An arginine on a strand of the target, a bacterial DUF1062 domain-containing protein, meets four residues of a helical minibinder at once. The site around it mixes nonpolar side chains on strands and loops with several charged ones.

Target sequence: MCHALKVRWTVIPRTAPRPWIACGGCGAARPFQASGKIRLNANGRRLDAWLIYQCAGCGGTWNRPIFERRKVRAIDPAVLAALQSNDPDWIRAETFNLDALRRRSARIEEFPDVTVTKDLPRDTPGWTRLAIELIAPLPVSTRLDRLLASELKLSRTRLQALHDGGALTTRCGRADALRRRIRTGTQVILDLAGETDRERSWRALATGDGP

Starting binder, 94 residues: GVEMYVDYVISFIGTLLGLFGKSKAFIKRVKEEARPYVERAFREARERGLLTEETLQKILARLREILRKLGVSDRLTRVILDYAISVFNEMAAD

Here is the predicted structure of the unmutated complex.
């Protein structure tokens, strides 16, 4: 009988990436921060759409193109609705569009700080294996080893030993999995059959139901 | 039964919407109204046995429509549906 405690960790980045853009007000390249606002301009049957950014130094504005002079009929209706309603979920997700940022800036500052929400949708009595499913709805720069060490209170040396010994595995099976950025679909499996403190220590850290 | 897999998806909806700052009342309404559509999707997926991408999109179409009507953004709806697909794959492997 397979006794795996399945937990889901949903990981959200706290800080949107900052492109470095030449700032006319500062006279130098400076990091720019997304304002959370869109500018939408109609000209006939064509739309321009921009995300508004501000210089971290002087507050000067930079408008990042989403698209320019696009025929209204050529726009995905869901995207058009989001732009017209100033949809904060759409705007937030678009501030993490690294490909769009790379087209405009050679230097993009990313931040590995995240919020982790841990869920245990169903309990598994008598479990000996911990299965952690990671979900990242927005791109994160956080490494798997750093997240695991922080959330499970393990040293990186202990994590590497668990991985080398086969007690910690990942679904993808890559040898460098611990050093890679977290992605949706990452699954970490810990064989804890030899651990006497599964229900108290390991469970509390894995589910967030700790002290 | 499919109830375990439905619970995974409904729980995820709650977590995702909470992390994107939606109110407790909105979250409760979405979870309650979406549940029968999630249940239907999982029952249909189990009955068919073979899950092509085309079939999965067809099965999920009603869930997509109800989430949109309830006010879940297109971006968050896609995240929810992608998660539901991953749960379908887990069910198929069991």

The binder faces that arginine, target R8, with helices 1 and 4. All structures and binding effects here are computed predictions, not measurements. Each variant is compared with the reference, the best design so far. Target residues are always marked as such, and all others belong to the binder.

## Variant 1: L19F + D74I

With L19F + D74I, predicted binding is far weaker than for the starting design. L19 lies against target T10, I12 and T117, and D74 against target A78. The variant has no reliable predicted placement. A phenyl ring may fit poorly in the leucine's space, but this pair alone cannot assign blame.

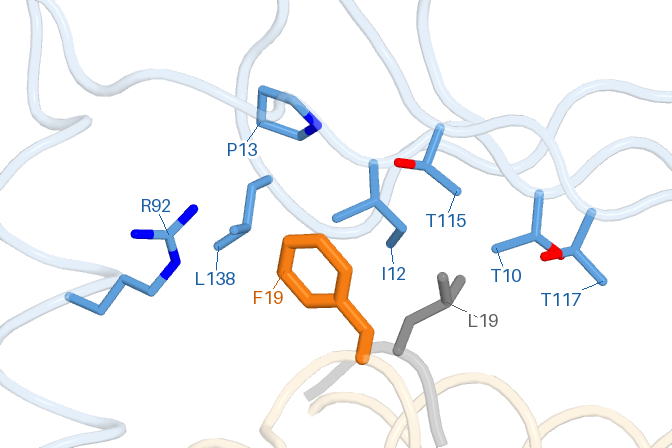
L19F among target T10, I12 and T117, with the old side chain gray, the new one orange and target residues blue. Here and below, any dashes link polar atoms that lie close in one sampled model; some don't hold up in repeat predictions, and the text doesn't count them.

## Variant 2: L76K

L76K is predicted to be very damaging. L76, on helix 4, rests against target D89. Although lysine could pair with that acid, no dependable complex emerges, suggesting that the position needs leucine's nonpolar shape more than a complementary charge.

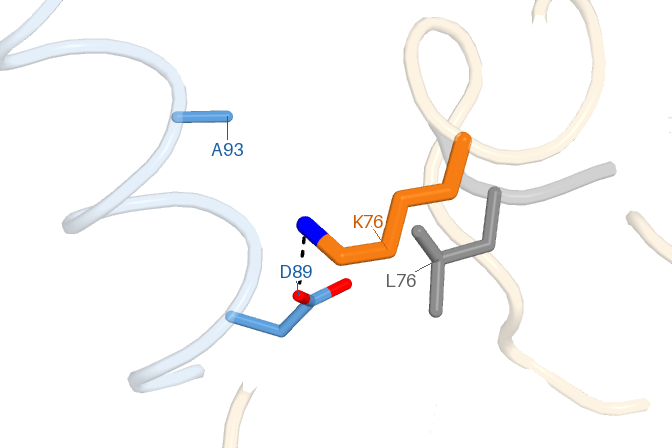
L76K beside target D89 and A93.

## Variant 3: Y83M + S86T

Computed binding goes down sharply with Y83M + S86T. Y83 hydrogen-bonds to target R8 and lies against target R8 and I135, whereas S86 only grazes target E133. The new contacts are uncertain. Losing tyrosine's ring and hydroxyl is the likelier cause, though neither mutation is isolated.

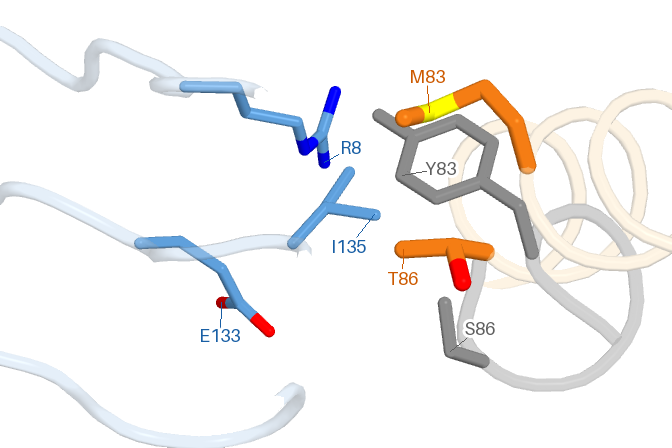
Y83M + S86T near target R8, E133 and I135.

## Variant 4: F20R + E90K

F20R + E90K gives a much poorer predicted binder, with no well-defined docking. In the reference, F20 touches target I12, D89 and L138, and E90 forms a salt bridge with target K6. One mutation brings charge into a partly nonpolar patch, the other sets lysine against lysine, and either could hurt.

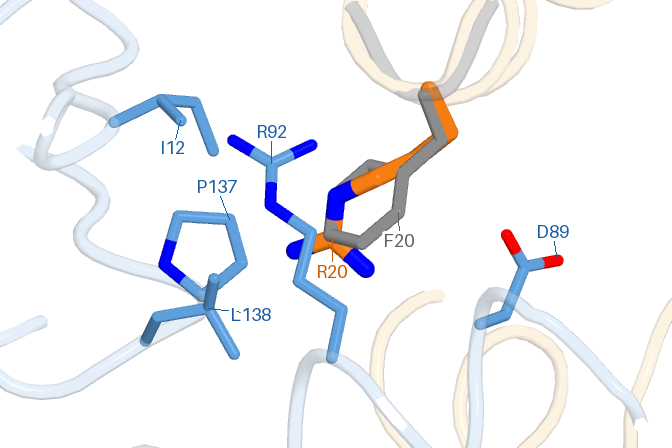
F20R, overlaid on the reference pose, near target I12, D89 and L138.

## Variant 5: Y83K

Y83K alone makes predicted binding far weaker, leaving the binder's position unresolved. Lysine removes the ring that meets target R8 and I135 and would place a positive charge near the arginine. As with methionine, the loss of aromatic packing and the hydrogen bond is a plausible cause.

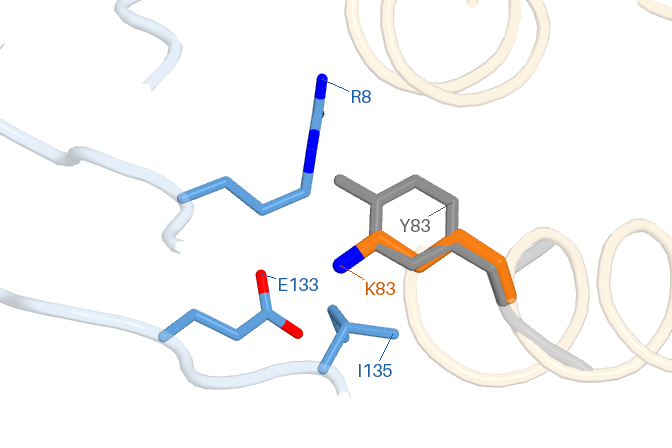
Y83K, superimposed on the reference pose, with target R8, E133 and I135.

## Variant 6: K22N + E90R

The pair K22N + E90R is predicted to be severely harmful. It removes the binder's halves of two salt bridges, from loop residue K22 to target D89 and from E90 to target K6. Arginine might also repel target K6, but there is no trustworthy structure to confirm this.

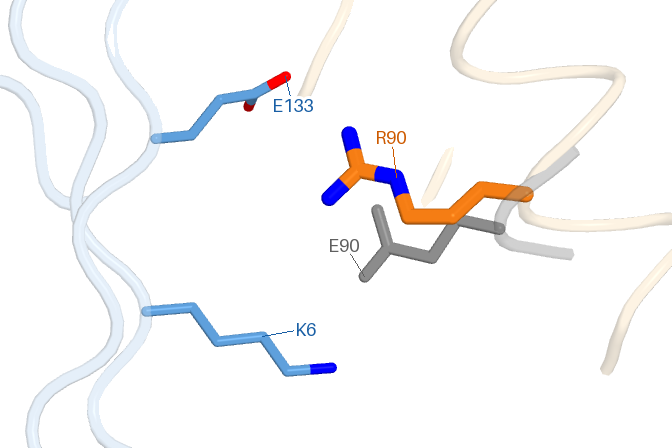
E90R near target K6 and E133.

## Variant 7: R48K + D74I

Computed binding goes up with R48K + D74I, and this variant becomes the reference. Position 48, on helix 2, has no lasting target contact before or after. I74 keeps the aspartate's contact with target A78, while T15 loses its packing against target D119, and F20 against target D89.

Isoleucine plausibly suits alanine's methyl group better than a carboxylate does, though a contribution from R48K cannot be excluded. The result also points toward L19F as the problem in variant 1.

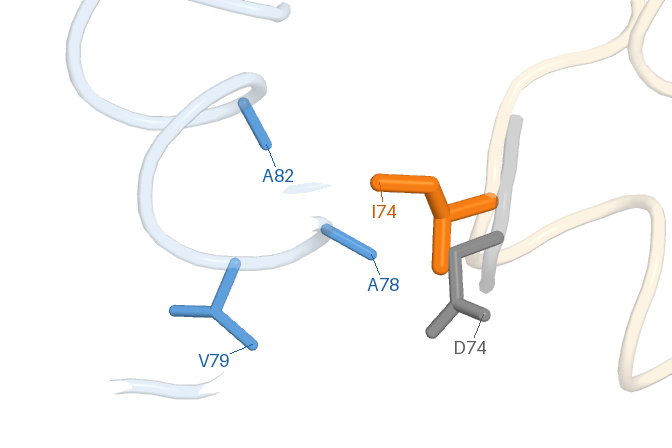
D74I beside target A78, V79 and A82.

## Variant 8: L76F + E90D

Against the new reference, L76F + E90D is a far poorer predicted binder. F76 still touches target D89, but the shorter D90 scarcely reaches target K6. Hydrogen bonds from S73 to target D89 and from Y8 to target R8 disappear, as does T15's contact with target T10. New contacts, Y8 with target R122 and S86 with target E133, do not compensate. The larger ring may shift the binder, although its effect is not isolated.

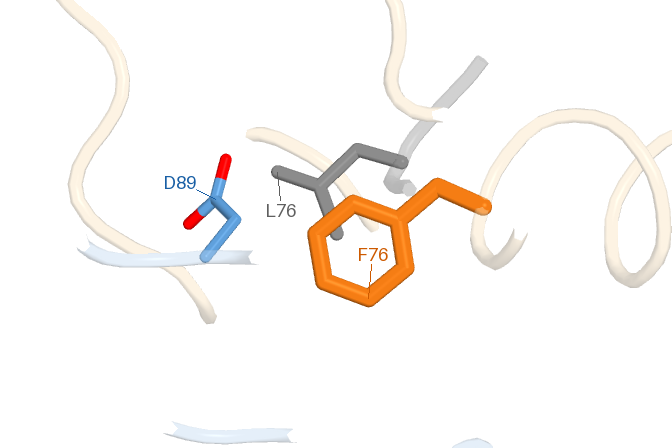
L76F next to target D89.

## Variant 9: F12E

Predicted binding is much weaker with F12E, and no convincing complex forms. F12, on helix 1, covers target R8 and I135. Glutamate might attract the arginine, but it probably cannot replace that nonpolar surface, and burying a charge is costly.

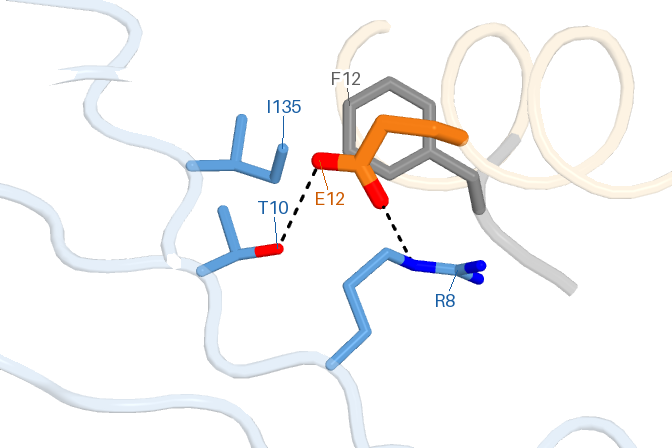
F12E with target R8, T10 and I135.

## Variant 10: S11F + L19S

S11F + L19S is predicted to be harmful. F11 trades serine's hydrogen bond to target R8 for packing against target T117, K118 and D119. S19 still touches target I12 and gains a backbone hydrogen bond with target R92, but loses target T10 and T117. Other contacts with target R8 also rearrange. Either the missing serine bond or the reduced nonpolar coverage at 19 could explain the decline.

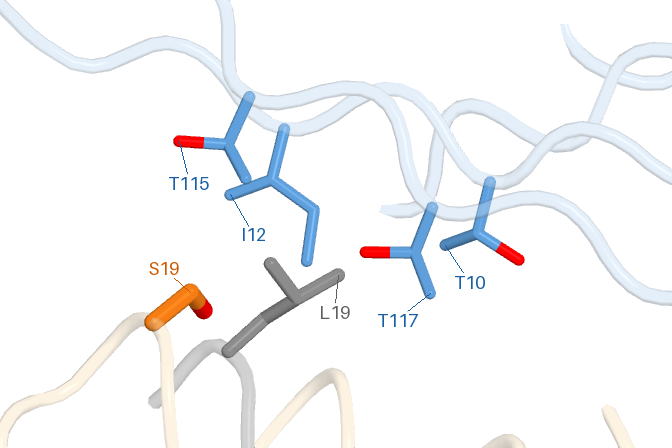
L19S near target T10, I12 and T117.

## Variant 11: L19H + Y83R

With L19H + Y83R, computed binding goes down steeply and the bound arrangement is uncertain. Histidine brings a polar ring where leucine meets target T10, I12 and T117, while arginine replaces tyrosine's interactions with target R8 by a like charge. Both may contribute.

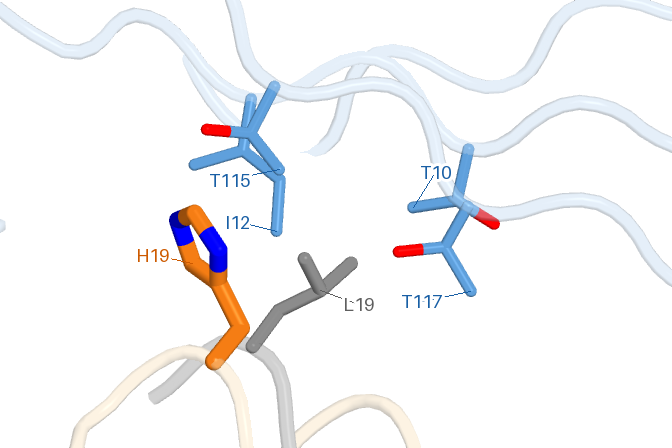
L19H among target T10, I12, T115 and T117.

## Variant 12: S11N

S11N is predicted to be harmless, but brings no gain and is not kept. Asparagine preserves the hydrogen bond to target R8 and adds contact with target D119, while Y8 loses its backbone hydrogen bond with target R8. Either small polar side chain appears sufficient.

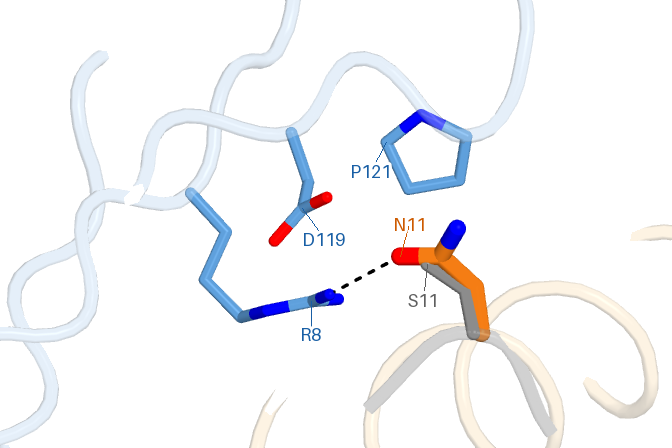
S11N beside target R8, D119 and P121.

## Variant 13: R75F

R75F makes predicted binding stronger and is carried into the reference. R75, on helix 4, packs only against target A93. F75 retains that contact and adds target D89, P137 and L138. The ring probably helps by covering nonpolar surface between a target helix and loop.

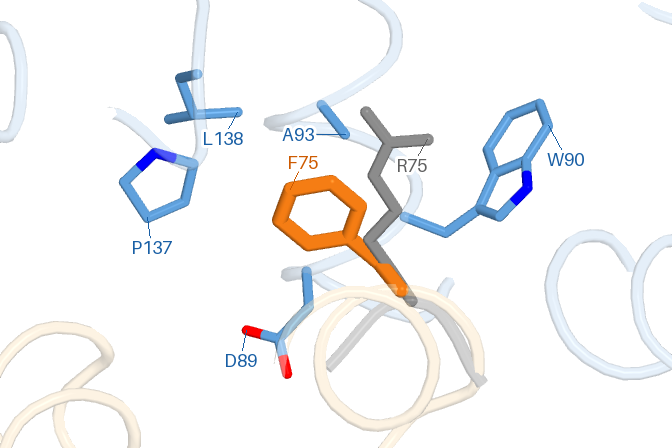
R75F among target D89, A93, P137 and L138.

## Variant 14: E90Q

Computed binding is essentially unchanged by E90Q, so the reference stands. The salt bridge to target K6 gives way to a glancing contact and thus seems dispensable. The earlier losses involving position 90 may instead reflect the accompanying mutations or, with lysine and arginine, repulsion.

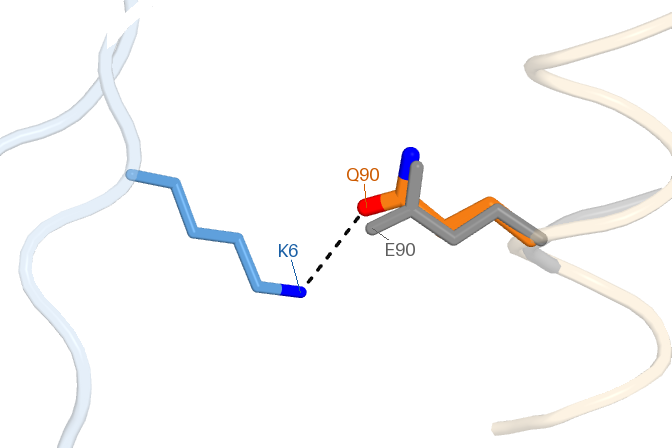
E90Q next to target K6.

## Variant 15: M4E + S86R

M4E + S86R is predicted to be tolerated, without advantage, and is not retained. E4 touches target R122 as methionine does. Position 86 exchanges a marginal contact with target E133 for packing against target T184, near the like charge of target R171. These positions may be permissive, or the effects may cancel.

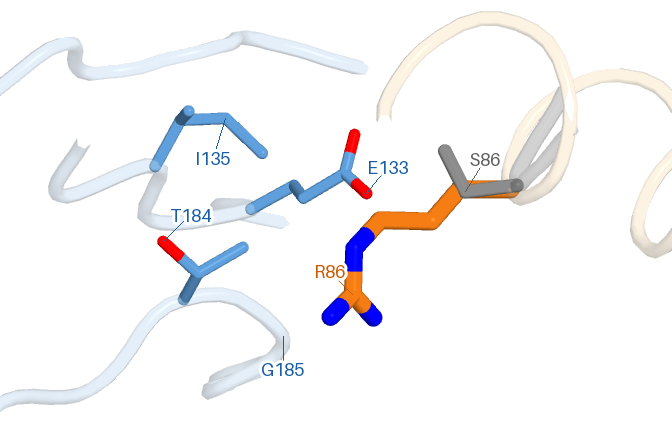
S86R near target E133, I135 and T184.

## Variant 16: F12M

F12M leaves predicted binding about the same, and the reference keeps F12. Methionine maintains the contacts with target R8 and I135, and Y83 gains a hydrogen bond to target E133. Set beside F12E, this suggests that position 12 needs nonpolar bulk, with or without a ring.

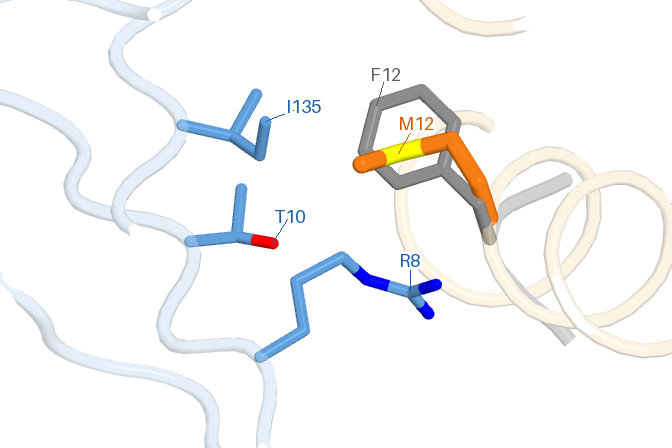
F12M beside target R8, T10 and I135.

## The final design and what the target favors

The best design is variant 13, which carries R48K + D74I + R75F and is a far better predicted binder than the start.

Final sequence: GVEMYVDYVISFIGTLLGLFGKSKAFIKRVKEEARPYVERAFREAREKGLLTEETLQKILARLREILRKLGVSIFLTRVILDYAISVFNEMAAD

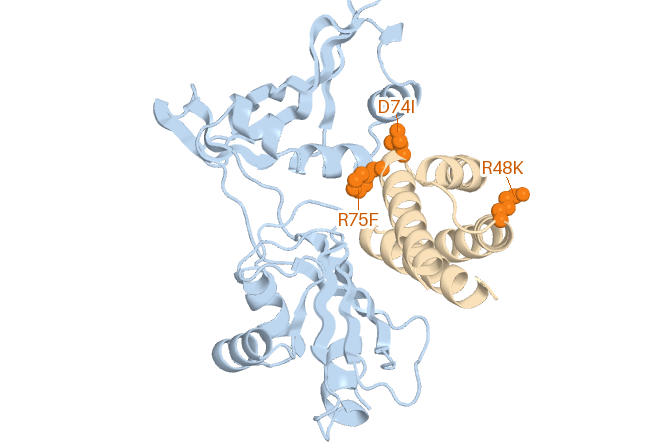
The final complex, with the target pale blue, the binder pale orange and side chains that differ from the start as orange spheres.

The predictions favor a largely nonpolar face built around target R8. On helix 1, that means phenylalanine or methionine at 12 and a small hydrogen-bonding residue at 11. L19 and F20 appear worth keeping against target I12, though they change only in paired mutations. On helix 4, the favored residues are tyrosine at 83 for target R8 and I135, leucine at 76, phenylalanine at 75 for target A93, P137 and L138, and probably isoleucine at 74 for target A78.

Positions 4 and 86 appear more forgiving, and 90 accepts glutamate or glutamine. The predictions argue against charge at 12, 76 or 83, even where an opposite charge lies nearby. Less certainly, they disfavor rings at 19 or 76, serine at 19, positive charge at 20 or 90, and loss of the K22 salt bridge to target D89.